User: The target is an XRE family transcriptional regulator from Nitrosococcus.

Target sequence: MSVGKNIKGLRIAAGLTQTQLAKEARINQSGLSKIEREENESITLPTLRKIAKALDCSVVALLEDKDKGKKLRELT

Starting nanobody: QVQLQESGGGLVQPGGSLRLSCAASGFTFSDSYMSWVRQAPGEGREWVSSIFLSGKYIYYADSVKGRFTIARDNVKNTLYLLMDSLKSDDTAVYYCAKTRIDGGGGLYVDYWGQGTQVTVSS

In silico complex, binder last:
């Protein structure tokens, strides 16, 4: 499980478009798109912190790779 | 060890109100995505509401939107569900849950509370 996939999942659950998240995190939208697609990126810790704050989640939630357990529902 | 203890359930008449509380311990509450889930007799579990770490993002099932309010107190490590305009269809055991969202957008339960019974008299 990668950071980009976690960011996307939380963004969708928060009801945000990429443009809205990028604005909230104060990063450019094309950079966010590349991060979410896991293309040509080396995500710095300051960028992760901006994204986590914008998503109202912890940096740990962006880095986690978890046993899925029992799914309650899709939030897509 | 993680503990989630709900309280505030009971018997109410249709149109009535209740406030549920969930006391949390054994984990960093302020870093956790929290949810309410209910289960009516003979039914599966039904997601009710979720709240992000500070309450910046809050979501409700359509069946409760406009009637229920989720809230959290990160100082007291307590999750709340304010239920107004209760109907018989709201009769269920209500569970507090520590939840997470995976990279596919699925909601998963890490820990369940003990549950509190809400009964809306017909």
């Amino acid at each position: 499980m990668s950071v980009g996939k976690n960011i996307k999942g939380l963004r969708i659950a928060a009801g945000l478009t990429q443009t809205q998240l990028a604005k909230e995190a104060r990063i450019n939208q094309s950079g966010l798109s590349k991060i979410e697609r896991e293309e040509n990126e080396s995500i710095t810790l300051p960028t992760l912190r901006k994204i986590a704050k914008a998503l109202d989640c912890s940096v740990v939630a962006l880095l986690e790779d978890k046993d899925k357990g029992k799914k309650l529902r899709e939030l897509t | 060890q993680v503990q989630l203890q709900e309280s505030g359930g009971g018997l109410v008449q249709p149109g009535g109100s209740l406030r549920l509380s969930c006391a949390a311990s054994g984990f960093t509450f302020s870093d956790s995505y929290m949810s309410w889930v209910r289960q009516a007799p003979g039914e599966g579990r039904e997601w009710v509401s979720s709240i992000f770490l500070s309450g910046k993002y809050i979501y409700y099932a359509d069946s409760v939107k406009g009637r229920f309010t989720i809230a959290r107190d990160n100082v007291k490590n307590t999750l709340y569900l304010l239920m107004d305009s209760l109907k018989s269809d709201d009769t269920a055991v209500y569970y507090c849950a520590k939840t997470r969202i995976d990279g596919g957008g699925g909601l998963y339960v890490d820990y369940w509370g003990q549950g509190t019974q809400v009964t809306v008299s017909s």

Advisor: All structures and binding outcomes discussed here are computed, not measured.

User: What does Gly104Leu in the nanobody do?

Advisor: Predicted binding is essentially unchanged. Gly104 in CDR3 only grazes target Glu74, and leucine finds no lasting partner. The starting nanobody remains the template, the design on which mutations are made.

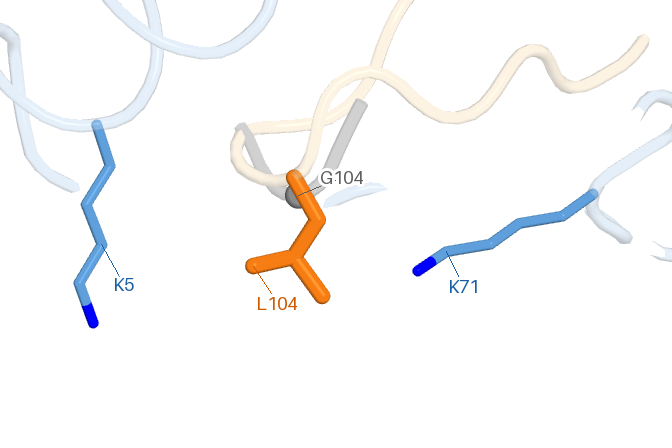
Gly104Leu, with the old residue gray, the new one orange, and target Lys5 and Lys71 blue. Here and below, any dashes link polar atoms that lie close in one sampled model; the text goes by what most predictions agree on, which may be fewer bonds.

User: And Phe52Asn in CDR2?

Advisor: The calculation strongly disfavors it. Phe52 rests against target Ala13, Ala14, Leu55 and Asp56. Losing that packing may matter, but the mutant has no reliable pose to reveal the cause.

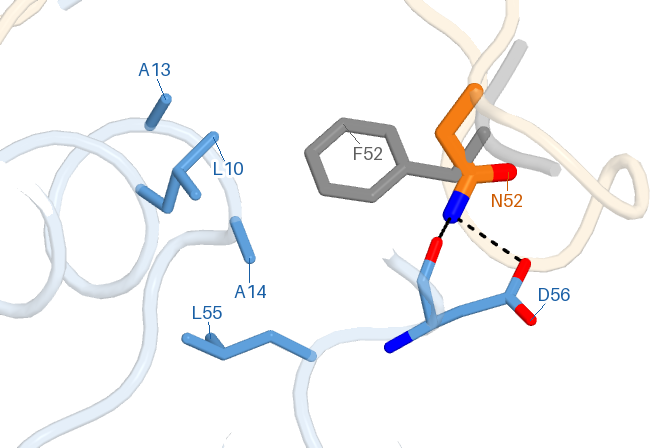
Phe52Asn beside target Ala13, Ala14, Leu55 and Asp56.

User: What about Gly55Ile with Lys56Leu?

Advisor: This is a far poorer predicted binder. Both original CDR2 residues hydrogen-bond through their backbones to target Asp56, and Lys56 forms a salt bridge with target Glu24, which leucine cannot do. The design cannot be placed confidently, and neither mutation can be singled out.

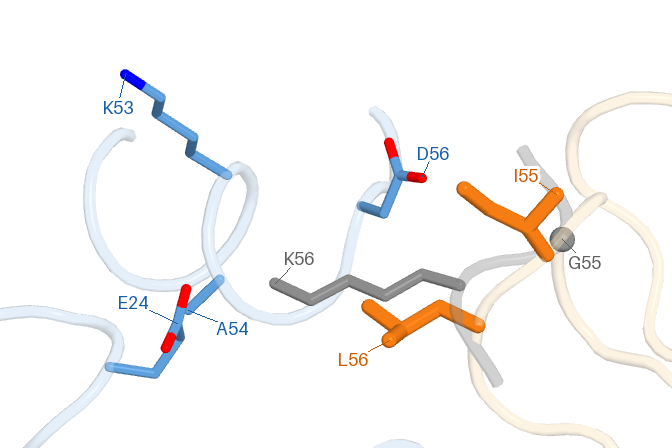
Gly55Ile and Lys56Leu near target Glu24 and Asp56.

User: How does Gly55Tyr with Gly105Leu fare?

Advisor: It is expected to hurt badly. The backbones of Gly55 and Gly105 bond to target Asp56 and Leu75, respectively. Glycine permits turns that larger residues resist, so either loop might be strained, though no dependable pose emerges.

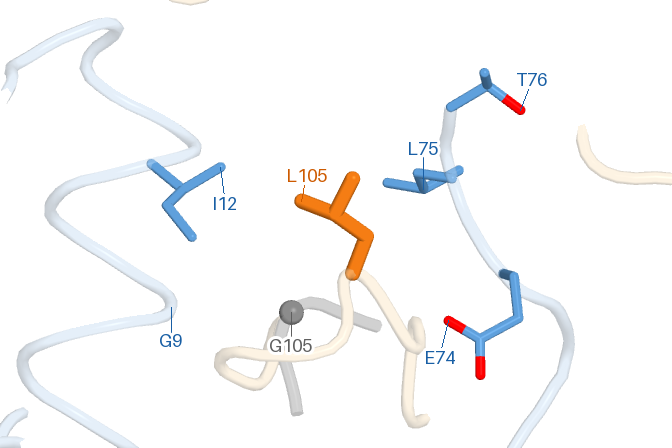
Gly105Leu near target Gly9, Glu74 and Leu75.

User: And Tyr33His with Phe52Ser?

Advisor: The modelled interface improves, and this design becomes the template. Ser52 trades the ring's hydrophobic contacts for a hydrogen bond to target Asp56, whose carboxylate suits a hydroxyl. In CDR1, Tyr33 only brushes target Leu75, and His33 has no stable contact. Binder Lys56 and Gly106 gain hydrogen bonds to target Ala54 and Glu74, respectively. The two mutations' contributions cannot be separated.

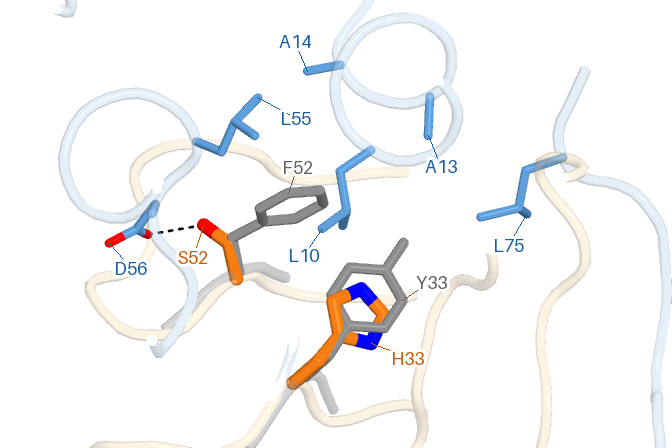
Tyr33His and Phe52Ser with target Ala13, Asp56 and Leu75.

User: What happens with Leu53Pro?

Advisor: It is expected to reduce affinity. Leu53 lies along target Asp56, Cys57 and Ser58 and bonds to Asp56 through its backbone. Proline keeps only the packing against Asp56, plausibly because it lacks both an amide hydrogen and leucine's reach.

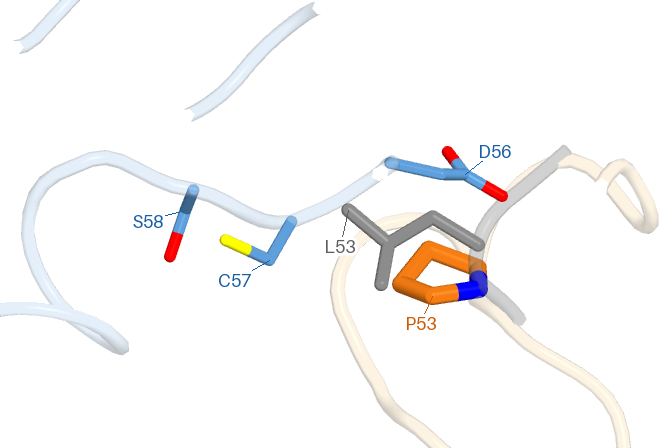
Leu53Pro beside target Asp56, Cys57 and Ser58.

User: And His33Pro with Gly105Pro?

Advisor: The pair is disfavored by the calculation. Position 33 has no persistent contact either way. Pro105, unable to donate a backbone hydrogen bond, loses glycine's link to target Leu75, and binder Ile101 leaves target Ala13 and Leu75. Either proline could contribute.

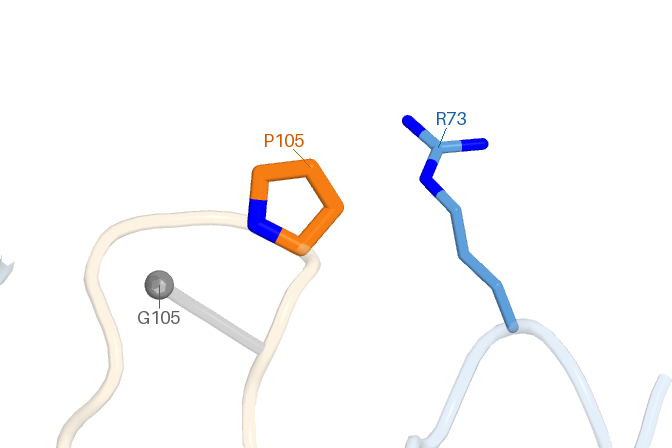
Gly105Pro near target Arg73, with the old binder laid onto the new pose.

User: What of Ser52Lys with Gly103Glu?

Advisor: The modelled interface deteriorates sharply. In the template, Ser52 bonds to target Asp56 and the Gly103 backbone to target Asn6. Long charged side chains may not fit these spots, but the mutant's placement is too uncertain to tell.

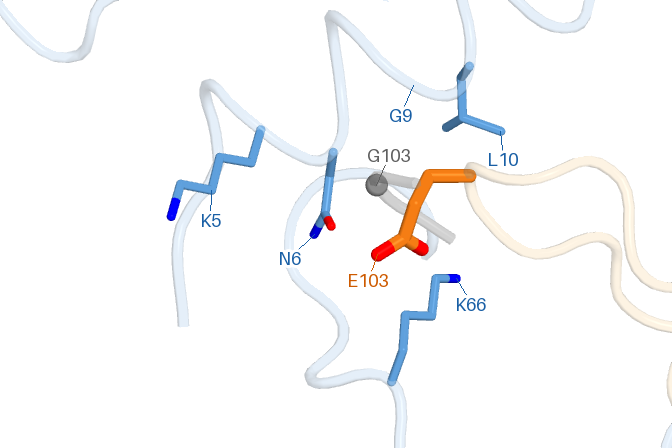
Gly103Glu near target Lys5, Asn6 and Lys66.

User: How about Arg100Val with Val109Gln in CDR3?

Advisor: The calculation is about neutral, so the template stays. Arg100's salt bridge to target Glu64 disappears, as do Val109's backbone bond to target Lys70 and packing against Leu72. Neither replacement holds a contact, suggesting that these interactions are dispensable.

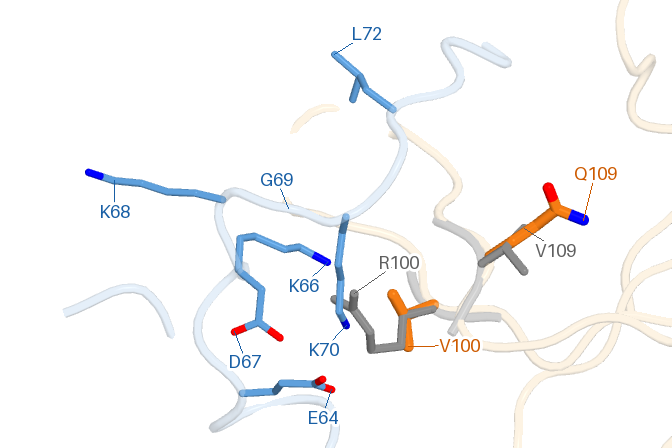
Arg100Val and Val109Gln with target Glu64, Lys70 and Leu72.

User: And Arg100Ala with Val109Leu?

Advisor: Expected affinity hardly moves, and the template is retained. Ala100 gives up the salt bridge and just grazes target Lys66. Leu109 keeps the backbone bond to target Lys70 but not the contact with Leu72.

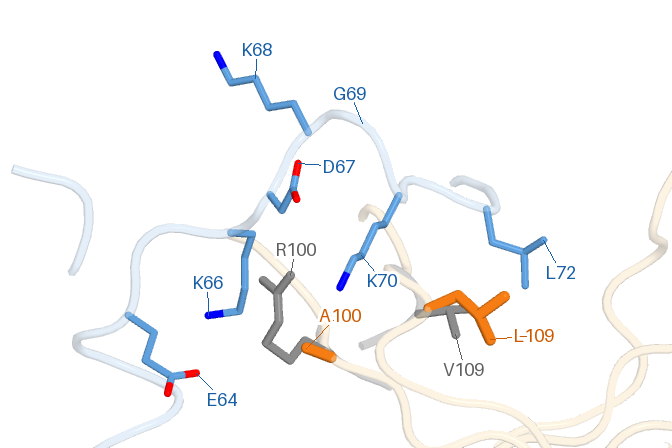
Arg100Ala and Val109Leu with target Glu64, Lys66 and Lys70.

User: What does Ser52His with Gly106His do?

Advisor: It makes a much poorer predicted binder. The mutations replace residues that hydrogen-bond to target Asp56 and Glu74, respectively. Crowding by either ring is possible, but there is no trustworthy pose to confirm it.

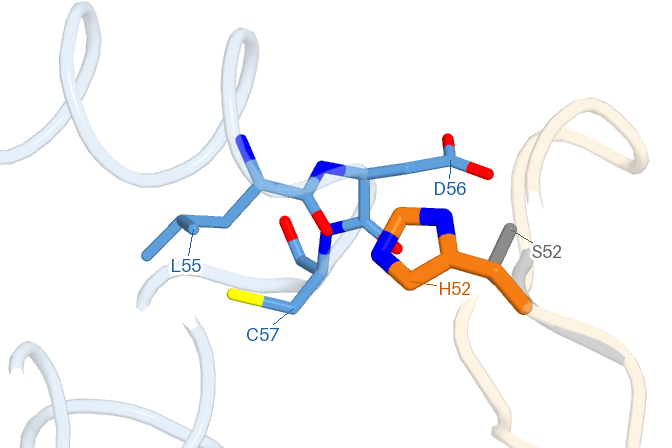
Ser52His near target Leu55, Asp56 and Cys57, with the variant laid onto the earlier design's pose.

User: And Gly105Leu alone?

Advisor: It is expected neither to help nor to hurt, and is not kept. Leucine preserves the backbone bond to target Leu75 and adds packing against Gly9, Ala13 and Leu75. Perhaps offsetting this, binder Ile101 loses target Ala13 and binder Gly106 loses target Glu74. This casts suspicion on Gly55Tyr in the earlier pair, although the template differs.

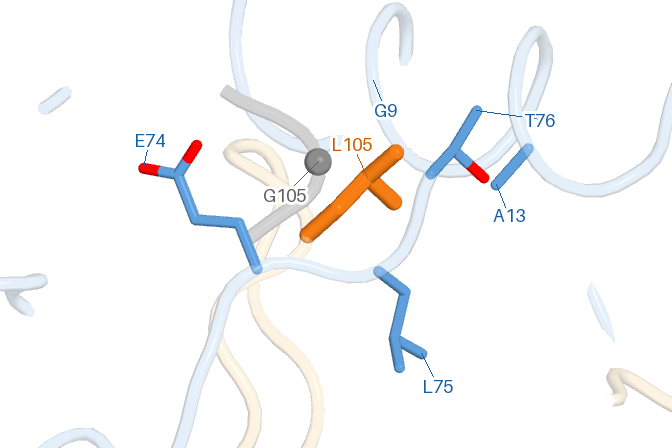
Gly105Leu beside target Gly9, Ala13 and Leu75.

User: What about Lys56Arg with Gly106Asp?

Advisor: Together they are expected to hurt. Arg56 keeps the salt bridge to target Glu24 but loses the bond to Ala54. Asp106 exchanges a backbone bond to target Glu74 for salt bridges with Lys71 and Arg73. Binder Trp47 and Ile101 both lose target Leu75, so the added charge pairs may not repay the disturbed packing.

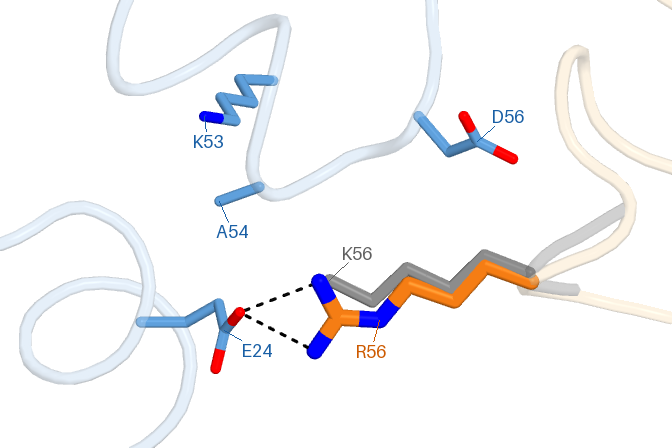
Lys56Arg near target Glu24, Ala54 and Asp56.

User: And Ser54Thr with Gly104Tyr?

Advisor: The calculation favors this design, which becomes the template. Thr54 retains serine's hydrogen bonds to target Asp56 and, with its extra methyl group, also packs against it. Tyr104, like glycine, only skims target Glu74 and Thr76, and also brushes Gly9. Either mutation could account for the gain.

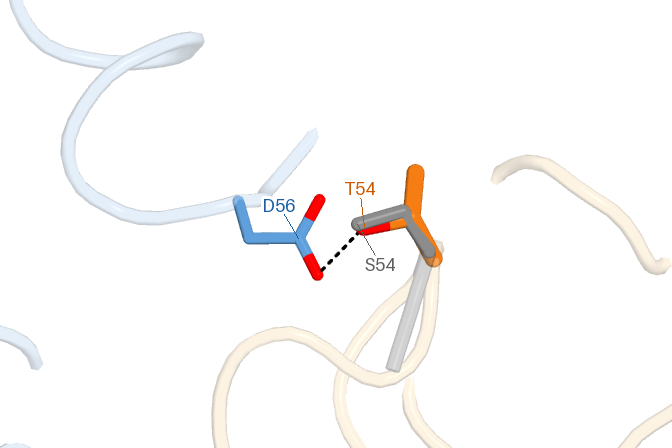
Ser54Thr beside target Asp56.

User: How does Tyr57Arg with Gly105Leu fare?

Advisor: It is expected to reduce affinity greatly. Arg57 gains a salt bridge to target Glu24 but loses tyrosine's packing against Leu55 and Asp56. Leu105 keeps the backbone bond to target Leu75. Since Gly105Leu alone is neutral on the previous template, losing the aromatic ring is the likelier cause.

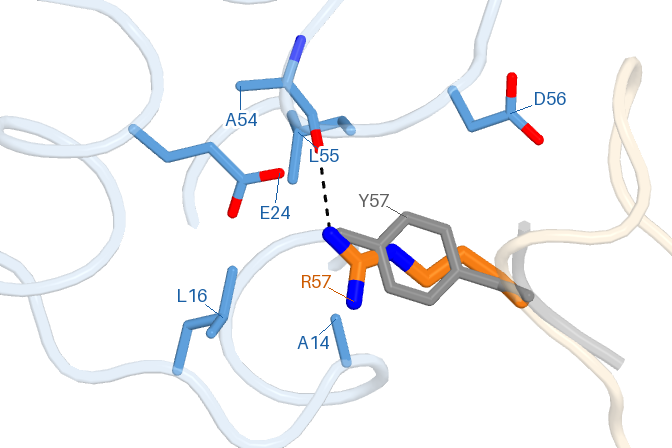
Tyr57Arg with target Ala14, Glu24, Leu55 and Asp56.

User: What happens with Gly105Asn?

Advisor: Predicted binding stays about level, and the template stands. The backbone bond to target Leu75 gives way to one with Lys71, while binder Ile101 loses target Leu10. The contacts do not clearly explain why this costs so little.

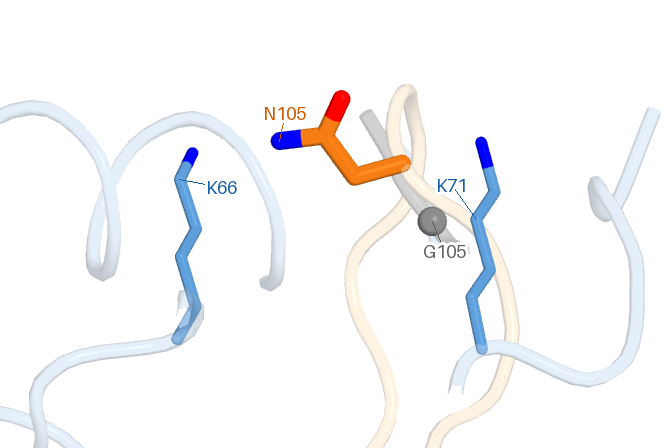
Gly105Asn near target Lys66 and Lys71, with the old binder laid onto the new pose.

User: And Arg100Trp?

Advisor: It is expected to enhance affinity and joins the template. Arg100 pairs with target Glu64 but sits near the like-charged Lys66. Tryptophan instead lies against target Lys66 and Lys68, and binder Asp102 shifts toward that Lys68. The earlier valine and alanine designs also remove the charge, without benefit, so the broad ring's packing against the lysines probably matters.

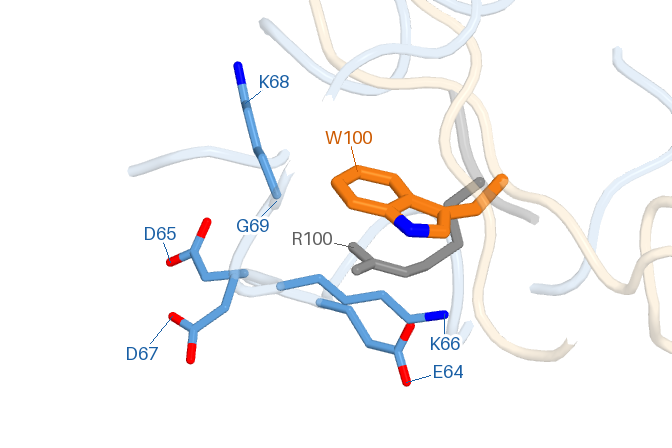
Arg100Trp with target Glu64, Lys66 and Lys68.

User: Which design is best overall?

Advisor: The one carrying Tyr33His, Phe52Ser, Ser54Thr, Arg100Trp and Gly104Tyr. It is a far better predicted binder than the start, with a confidently modelled interface.

Its sequence: QVQLQESGGGLVQPGGSLRLSCAASGFTFSDSHMSWVRQAPGEGREWVSSISLTGKYIYYADSVKGRFTIARDNVKNTLYLLMDSLKSDDTAVYYCAKTWIDGYGGLYVDYWGQGTQVTVSS

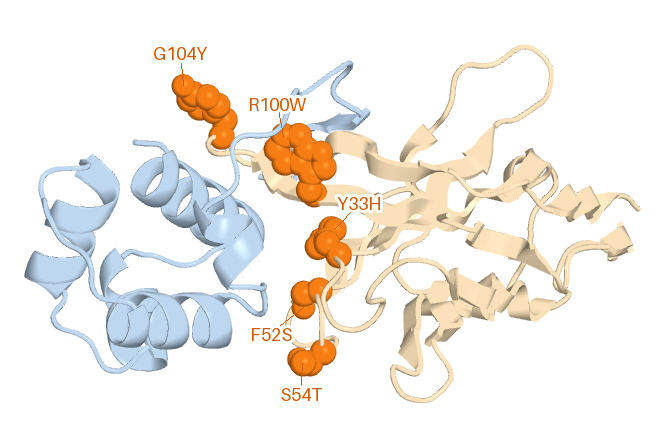
The final complex, with the target pale blue, the binder pale orange and side chains that differ from the start as orange spheres.

User: What does this target want from a binder?

Advisor: The predictions favor a CDR2 that surrounds target Asp56 with hydrogen bonds, from the hydroxyls of Ser52 and Thr54 and the backbone of residues 53 to 56. Around these, the binder does best with hydrophobic Leu53, glycine at 55, Lys56 reaching target Glu24, and aromatic Tyr57.

In CDR3, they favor a large aromatic at 100 against target Lys66 and Lys68. Hydrophobic Ile101 and Leu107, with framework Trp47, cover target Leu75 and its surroundings. Binder positions 104, 105 and 109 appear more tolerant.

The calculations argue against Leu53Pro and Phe52Asn. With less certainty, because the mutations come in pairs, they also disfavor lysine or histidine at 52, bulk at 55, arginine at 57, proline at 105, and salt bridges gained at the expense of hydrophobic packing.